Target: HicB-like antitoxin of toxin-antitoxin system domain-containing protein, from Chloroflexota; sequence: MTFSGVRARKAMTDDERERLIQEIVARPYRKVISGDDMEGYLAEAPELPGCVTAGATVDEALEMLRDAMEGWIECALAAGDPIPEPEATCA
Starting design, a nanobody (VHH): EVQLQASGGGLVQAGGSLRLSCAASRSIKDIKIDGWYRQAPGKQRELVASILQFGFRTYPDSVKGRFAISRDNAENTVYLQMNSLKPEDTAVYYCNTFLKHGRAFWGQGTQVTVSS

Predicted complex (target, then binder):
Amino acid sequence: MTFSGVRARKAMTDDERERLIQEIVARPYRKVISGDDMEGYLAEAPELPGCVTAGATVDEALEMLRDAMEGWIECALAAGDPIPEPEATCA
Amino acid sequence: EVQLQASGGGLVQAGGSLRLSCAASRSIKDIKIDGWYRQAPGKQRELVASILQFGFRTYPDSVKGRFAISRDNAENTVYLQMNSLKPEDTAVYYCNTFLKHGRAFWGQGTQVTVSS
């Protein structure tokens, strides 16, 4: 294979990829909840653009947000895109 | 006012499939997320599928691998393909669309009944 693509430098097994996804998703990304009991809840990880999910309860929205973050990270890894780090907010 | 119409429910044998449709009465701008929820008698409403602005899809473990959400922007319609149905999938199914700031539109429910 030629050196024309980044693919030649990616040598991750499926197990390595999954462990990396779980490591990254465990980082302290911010989570923003909006909504109410009548309309349902939206949960977002603003540091991962477009990473949004919803639920009937806050707990459900957050549980689904974890899945969405895993998917976001997996897609970024597959594309060779950089993954934003969580921002430090506490001095 | 946008109205969502959910349809496609019915009676199906265990192991069977159904496709639910959720049609919007007009185009909706700035959608954050579309979702399908279900509620069985005596239970809380729960999310079963969602599709994000740029195509990411999420599912709870109870339906992962069996249900698939998709969106047709030209038809203003969101679909839920349900395969390998089980009696525990019996519920009223609702669709919704969330906009920014937590504002949502909900559809009327459609009954899905899975017989053993």
């Amino acid at each position: 294979m030629t050196f024309s693509g980044v693919r030649a430098r990616k040598a991750m097994t499926d197990d390595e990829r999954e462990r990396l996804i779980q490591e990254i998703v465990a980082r302290p990304y911010r989570k923003v909840i909006s909504g109410d009991d009548m309309e349902g809840y939206l949960a977002e990880a603003p540091e991962l653009p477009g990473c949004v999910t919803a639920g009937a309860t806050v707990d459900e929205a957050l549980e689904m947000l974890r899945d969405a973050m895993e998917g976001w990270i997996e897609c970024a890894l597959a594309a060779g895109d950089p993954i934003p780090e969580p921002e430090a907010t506490c001095a | 006012e946008v109205q969502l119409q959910a349809s496609g429910g019915g009676l199906v044998q265990a192991g069977g499939s159904l496709r639910l449709s959720c049609a919007a009465s007009r185009s909706i701008k700035d959608i954050k997320i579309d979702g399908w929820y279900r509620q069985a008698p005596g239970k809380q409403r729960e999310l079963v599928a969602s599709i994000l602005q740029f195509g990411f899809r999420t599912y709870p473990d109870s339906v992962k691998g069996r249900f698939a959400i998709s969106r047709d922007n030209a038809e203003n319609t969101v679909y839920l393909q349900m395969n390998s149905l089980k009696p525990e999938d019996t519920a009223v199914y609702y669709c919704n669309t969330f906009l920014k700031h937590g504002r949502a539109f909900w559809g009327q429910g459609t009954q899905v009944t899975v017989s053993s």

Both structures and outcomes here are computed, not measured: the effects are what a structure prediction model expects, and real binding may differ. Residues are numbered sequentially along each chain.

## Variant 1: positions 59 and 96

The mutations are tyrosine 59 to tryptophan, in CDR2, and asparagine 96 to glycine, in CDR3. Together they are predicted to destabilize the complex, so the starting design remains the working design. Tyr59 had only a light contact with the target's Met64, and Asn96 with its Glu39. The model no longer places either new residue confidently. Such slight contacts don't explain the loss, and the two mutations can't be separated.

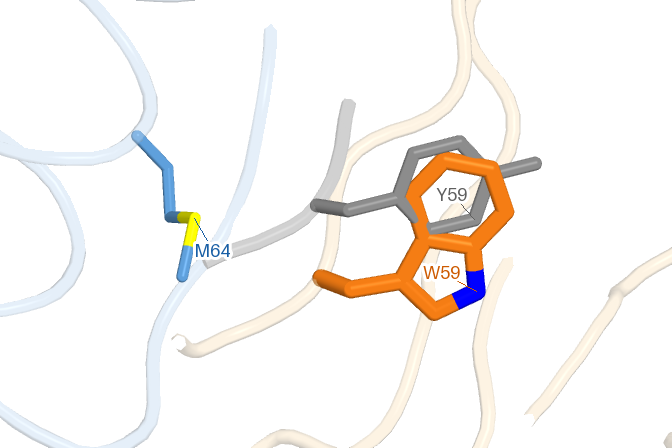
Tyrosine 59 to tryptophan, with the target's Met64; the old side chain is gray, the new one orange and the target's residues blue. These views use one predicted model apiece and draw its polar contacts as dashes; the discussion ignores those that don't recur across predictions.

## Variant 2: positions 98 and 102

Both mutations are in CDR3: phenylalanine 98 to tryptophan and glycine 102 to isoleucine. Predicted affinity increases, and this becomes the working design. Phe98 packed against the target's Gly40, Tyr41, Leu42 and Ala54. Trp98 keeps all four and adds Glu39, probably because its larger aromatic surface reaches further. Ile102 makes only light contacts with the target's Ser34 and Leu42, so its share of the gain is unclear.

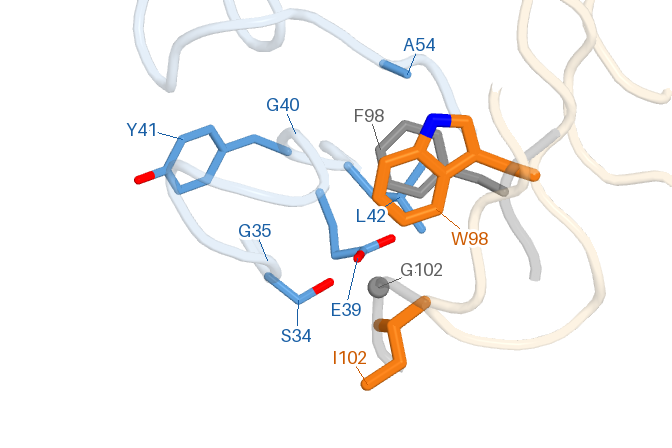
Phenylalanine 98 to tryptophan and glycine 102 to isoleucine, with the target's Ser34, Gly35, Glu39, Gly40, Tyr41, Leu42 and Ala54.

## Variant 3: positions 98 and 104

Tryptophan 98 goes back to phenylalanine, and nearby in CDR3 alanine 104 changes to asparagine. The result is expected to be a much weaker binder, and the working design stays as it was. The model can't settle on a reliable placement for either residue, so there are no new contacts to interpret. Phe98 was placed well in the starting design, which suggests that Asn104, or the combination, contributes to the trouble.

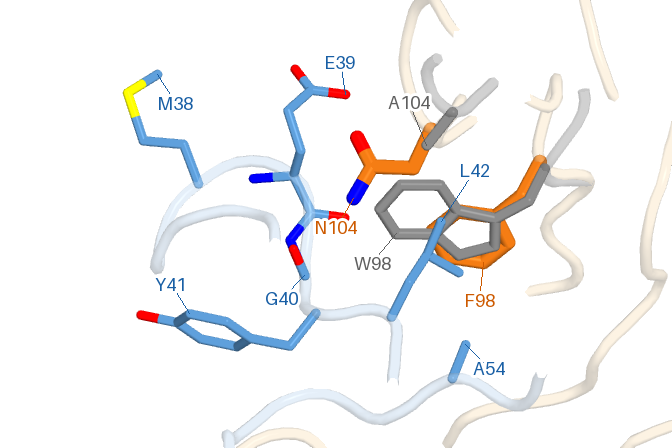
Tryptophan 98 to phenylalanine and alanine 104 to asparagine, laid onto the earlier design's pose, with the target's Met38, Glu39, Gly40, Tyr41, Leu42 and Ala54.

## Variant 4: positions 52 and 58

Two CDR2 residues become asparagine: leucine 52 and threonine 58. This pair is predicted to stabilize the complex, and it is carried forward. Leu52 had packed on the target's Thr53 and Ala68; the side chain of Asn52 instead hydrogen-bonds to the backbone of Gly50 and Val52. Thr58 made only light contacts, whereas Asn58 hydrogen-bonds to Thr53 and to the backbone of Met64. A likely reason is that polar amide side chains suit the exposed polar backbone here.

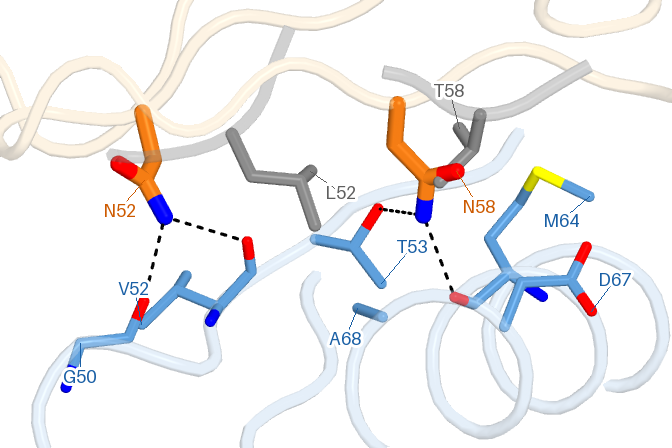
Leucine 52 to asparagine and threonine 58 to asparagine, with the target's Gly50, Val52, Thr53, Met64, Asp67 and Ala68.

## Variant 5: positions 54, 99 and 102

Three mutations come together: phenylalanine 54 to leucine in CDR2, and leucine 99 to aspartate and isoleucine 102 to arginine in CDR3. The variant is expected to be a stronger binder and becomes the working design. Leu54 still packs on the target's Gly50, as Phe54 did, and residue 99 has no steady contact before or after. The clearest change is at Arg102, which packs on Leu42 and forms a salt bridge with Glu44. Opposite charges plausibly help, though no single mutation is isolated.

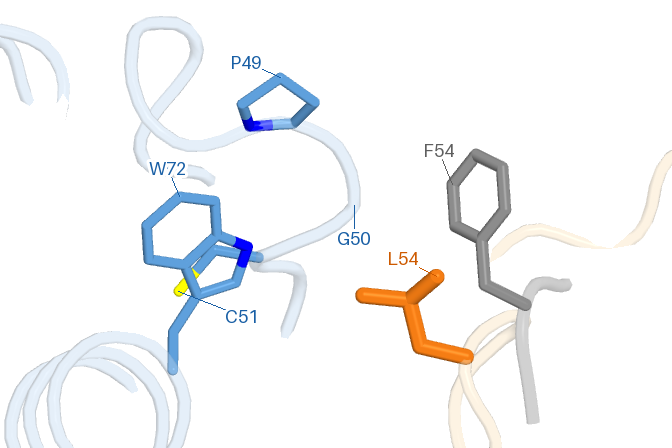
Phenylalanine 54 to leucine, with the target's Pro49, Gly50, Cys51 and Trp72.

## Variant 6: positions 52 and 56

In CDR2, asparagine 52 returns to leucine and phenylalanine 56 becomes asparagine. Predicted affinity decreases sharply, so neither mutation is kept. Leu52 packs on the target's Val52 but loses the hydrogen bonds to the backbone of Gly50 and Val52. Phe56 had packed on Gly71; Asn56 touches nothing steadily. The binder's Leu54 also loses Gly50. The polar and nonpolar residues may each be poorly matched to their new places.

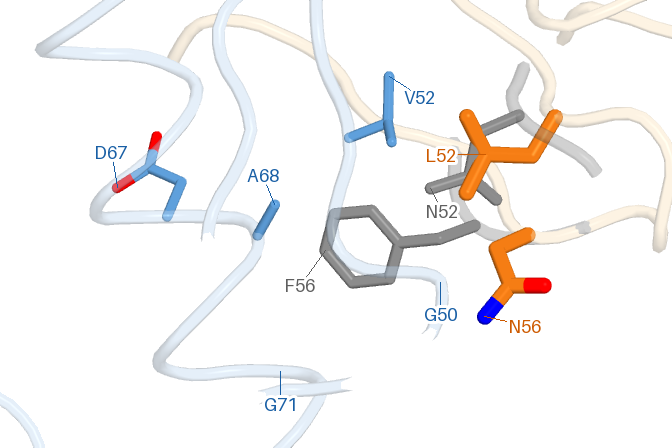
Asparagine 52 to leucine and phenylalanine 56 to asparagine, with the target's Gly50, Val52, Asp67, Ala68 and Gly71.

## Variant 7: positions 56, 98 and 102

This variant carries phenylalanine 56 to isoleucine in CDR2, plus tryptophan 98 to leucine and arginine 102 to glycine in CDR3. It is predicted to destabilize the complex strongly, and the working design is unchanged. Ile56 finds new packing on the target's Ala68 and Trp72. Leu98, however, keeps only Leu42 of the four residues Trp98 covered, and Gly102 has no side chain to pair with Glu44. Lost surface and lost charge pairing probably both matter.

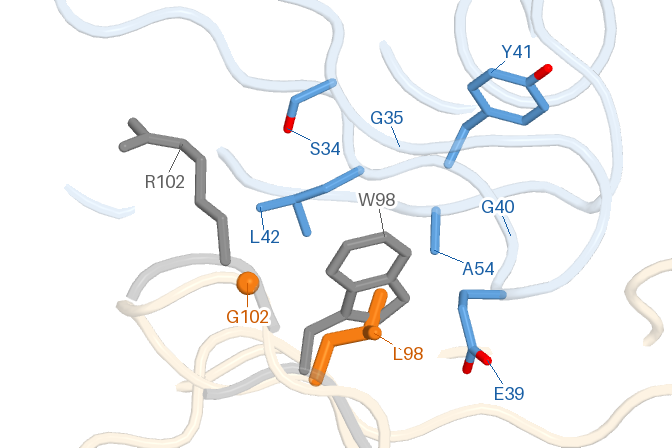
Tryptophan 98 to leucine and arginine 102 to glycine, with the target's Ser34, Gly35, Glu39, Gly40, Tyr41, Leu42 and Ala54.

## Variant 8: positions 52, 54 and 56

All three mutations are in CDR2: asparagine 52 to aspartate, leucine 54 to isoleucine and phenylalanine 56 to isoleucine. A much weaker binder is expected, and the working design stands. Asp52 comes near the target's Gly50 and Val52 without the hydrogen bonds Asn52 made. Ile54 loses Gly50, and Ile56 loses Gly71. With contacts fading at all three positions, the drop is unsurprising, but it can't be divided among them.

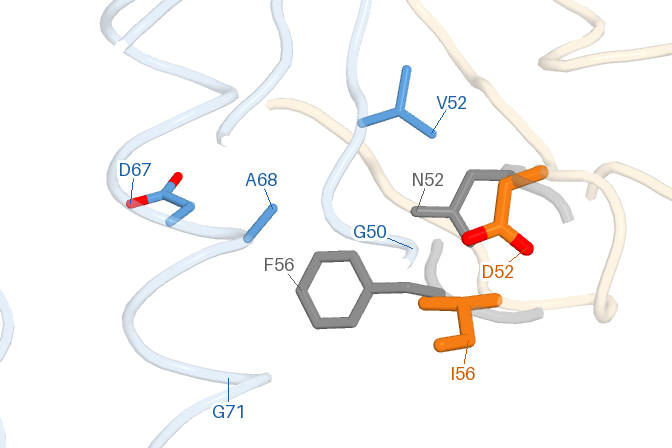
Asparagine 52 to aspartate and phenylalanine 56 to isoleucine, with the target's Gly50, Val52, Asp67, Ala68 and Gly71.

## Variant 9: positions 54 and 58

Leucine 54 to glycine and asparagine 58 to tryptophan, both in CDR2, are expected to give a far weaker binder. They are not kept. Gly54 no longer reaches the target's Gly50. Trp58 packs on Met64 and hydrogen-bonds to Asp67, but the hydrogen bond from Asn58 to the backbone of Met64 is gone. The whole binding pose also shifts, perhaps because tryptophan is too bulky for the space asparagine filled.

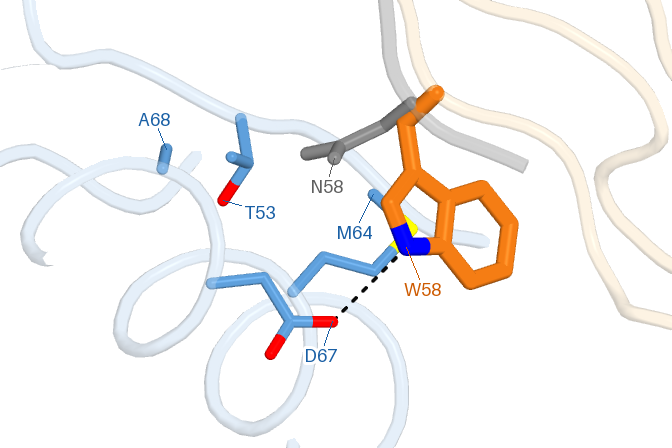
Asparagine 58 to tryptophan, with the target's Thr53, Met64, Asp67 and Ala68.

## Variant 10: positions 58 and 98

The mutations are asparagine 58 to leucine, in CDR2, and tryptophan 98 to tyrosine, in CDR3. Predicted affinity decreases, and the working design is retained. Leu58 packs on the target's Thr53, Asp67 and Ala68 but gives up the hydrogen bond to the backbone of Met64. Tyr98 hydrogen-bonds to the backbone of Glu39 and Tyr41, yet packs only on Leu42. The new polar contacts seem not to repay the lost aromatic packing.

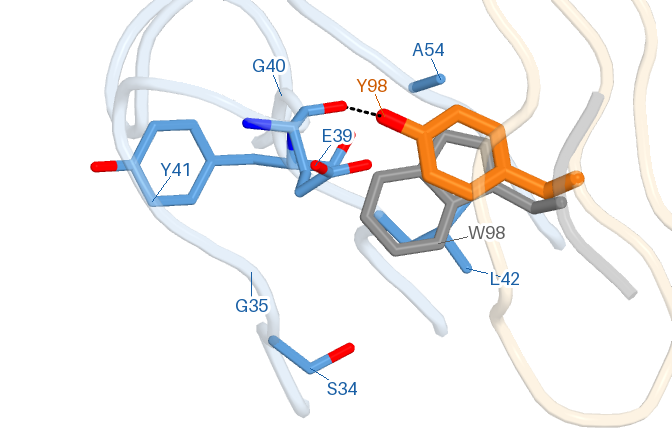
Tryptophan 98 to tyrosine, with the target's Ser34, Gly35, Glu39, Gly40, Tyr41, Leu42 and Ala54.

## Variant 11: positions 33, 56 and 58

Isoleucine 33 to threonine, in CDR1, joins phenylalanine 56 to valine and asparagine 58 to serine, in CDR2. The trio is predicted to destabilize the complex severely and goes no further. Thr33 only grazes the target's Val52, Thr53 and Ala54, where Ile33 packed. Val56 moves from Gly71 to Ala68, and Ser58 trades the backbone of Met64 for that of Ala68. Several new hydrogen bonds appear nearby, so weaker nonpolar packing may be what costs most.

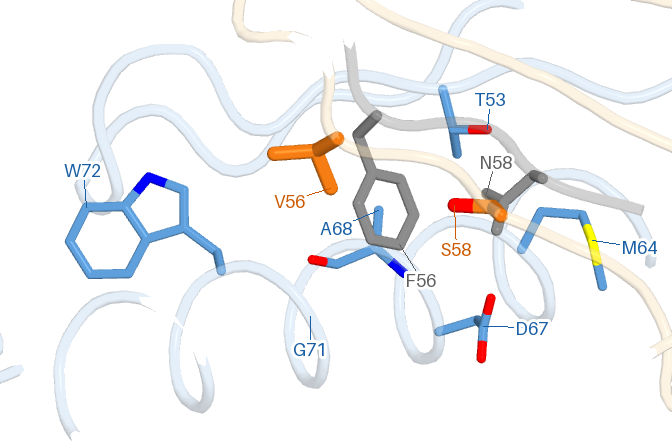
Phenylalanine 56 to valine and asparagine 58 to serine, with the target's Thr53, Met64, Asp67, Ala68, Gly71 and Trp72.

## Variant 12: positions 58 and 102

Two acidic residues enter: asparagine 58 to aspartate in CDR2 and arginine 102 to glutamate in CDR3. Predicted affinity is about the same, and the working design is not replaced. Asp58 packs on the target's Met64 but lies near Asp67, a like charge. Glu102 swaps the salt bridge with Glu44 for another like-charge approach, while gaining a hydrogen bond to Ser34. These contacts would suggest a loss, so they don't fully explain the even result.

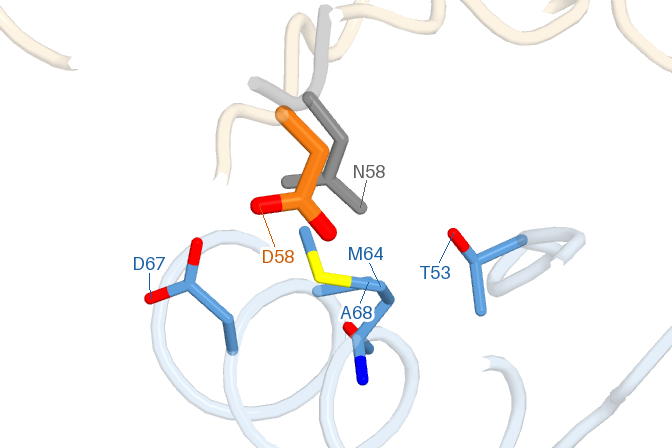
Asparagine 58 to aspartate, with the target's Thr53, Met64, Asp67 and Ala68.

## Variant 13: positions 33 and 52

Tyrosine replaces isoleucine 33 in CDR1 and asparagine 52 in CDR2. The variant is expected to be a far weaker binder, leaving the working design in place. Ile33 had packed on the target's Val52, Thr53 and Ala54, and Asn52 had bonded to the backbone of Gly50 and Val52. Neither tyrosine is placed with confidence. Two large rings may simply be too much for this part of the interface.

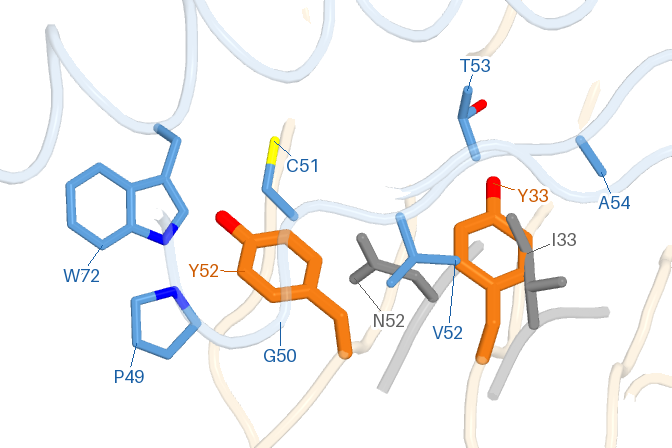
Isoleucine 33 to tyrosine and asparagine 52 to tyrosine, with the target's Pro49, Gly50, Cys51, Val52, Thr53, Ala54 and Trp72.

## Variant 14: positions 32 and 33

Neighbors in CDR1 change: lysine 32 to isoleucine and isoleucine 33 to valine. The pair is predicted to stabilize the complex and becomes the working design. Lys32 gives up its salt bridge with the target's Glu44, but Ile32 packs on Leu42 and Val52. Val33 packs on Leu42, Val52 and Thr53, losing Ala54. Nonpolar side chains plausibly suit this nonpolar patch, and Arg102 still pairs with Glu44.

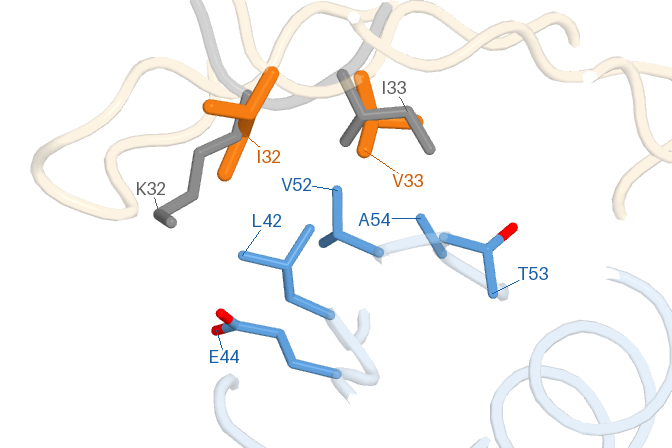
Lysine 32 to isoleucine and isoleucine 33 to valine, with the target's Leu42, Glu44, Val52, Thr53 and Ala54.

## Variant 15: positions 52 and 102

Asparagine 52 to isoleucine, in CDR2, accompanies arginine 102 to alanine, in CDR3. Predicted affinity falls steeply, and the mutations are dropped. Ile52 packs on the target's Thr53 but can't hydrogen-bond to the backbone of Gly50 and Val52. Ala102, short and uncharged, loses the salt bridge with Glu44 and most of its hold on Leu42. Extra packing by the binder's Phe56 and Trp98 evidently doesn't compensate.

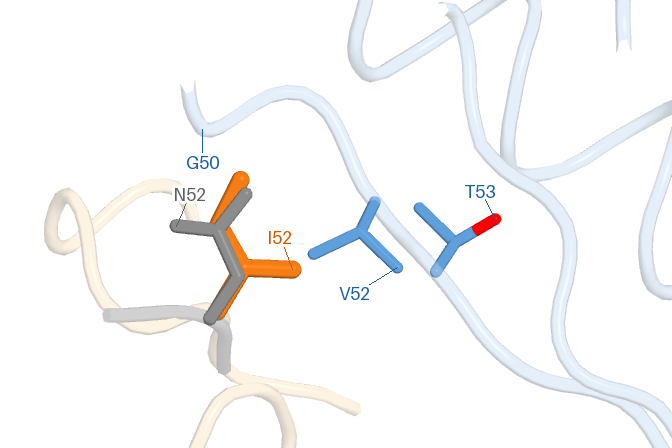
Asparagine 52 to isoleucine, with the target's Gly50, Val52 and Thr53.

## Variant 16: positions 54 and 56

In CDR2, leucine 54 returns to phenylalanine and phenylalanine 56 becomes tyrosine. This is predicted to destabilize the complex, so the working design holds. Phe54 packs on the target's Gly50 just as Leu54 did. Tyr56 keeps Gly71 and gains Trp72 but loses Asp67 and Ala68. The contacts show a rearrangement more than a clear loss, and explain the result only in part.

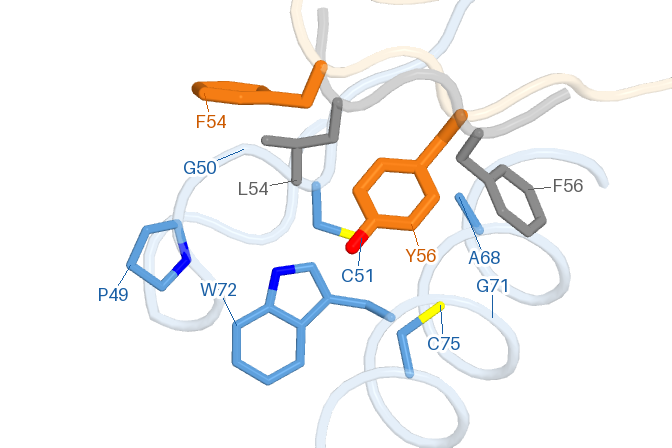
Leucine 54 to phenylalanine and phenylalanine 56 to tyrosine, with the target's Pro49, Gly50, Cys51, Ala68, Gly71, Trp72 and Cys75.

## Variant 17: positions 54, 58 and 59

Three CDR2 mutations combine: leucine 54 to threonine, asparagine 58 to aspartate and tyrosine 59 to proline. The variant is expected to be a weaker binder and is not adopted. Thr54 still packs on the target's Gly50. Asp58 loses its predecessor's hydrogen bonds to Thr53 and the backbone of Met64, and sits near the like charge of Asp67, a probable source of strain. Pro59 makes no steady contact, and the binder's Val33 loses Leu42 and Val52.

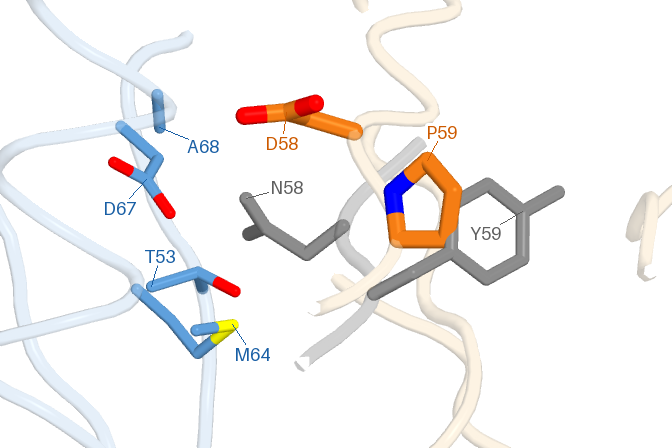
Asparagine 58 to aspartate and tyrosine 59 to proline, with the target's Thr53, Met64, Asp67 and Ala68.

## The best design and what the target wants

The best design overall is the one set by variant 14, predicted to bind far more strongly than the starting design: EVQLQASGGGLVQAGGSLRLSCAASRSIKDIIVDGWYRQAPGKQRELVASINQLGFRNYPDSVKGRFAISRDNAENTVYLQMNSLKPEDTAVYYCNTWDKHRRAFWGQGTQVTVSS

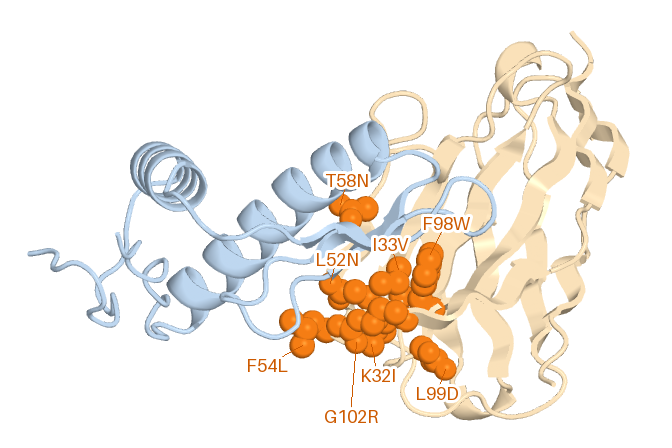
The whole final complex, target pale blue and binder pale orange, with the side chains that differ from the start as orange spheres.

The predictions favor a binder that matches each part of this surface in kind. Most mutations were tried in groups, so these lessons are tentative.

At position 98, they favor tryptophan, packed across the target's Glu39, Gly40, Tyr41 and Leu42; variants with phenylalanine, leucine or tyrosine in its place all fare worse. At 32 and 33, compact nonpolar side chains suit Leu42 and Val52, while threonine or tyrosine at 33 appears only in losing variants.

At 52, asparagine's hydrogen bonds to the backbone of Gly50 and Val52 look valuable: leucine, isoleucine, aspartate and tyrosine each accompany a large loss. Asparagine also looks best at 58, near Thr53 and Met64. Aspartate there gives one even result and one loss, so acidity beside Asp67 is a risk rather than a proven fault.

At 102, arginine can pair with Glu44. Glycine and alanine accompany large losses, though glutamate came out even in company with another change. Leucine at 54 and phenylalanine at 56 are the safest choices seen, since every later replacement came in a variant that did no better.

What to avoid, on these predictions, is trading backbone hydrogen bonds for nonpolar bulk at 52, shrinking the aromatic at 98, or crowding 33 and 52 with large rings.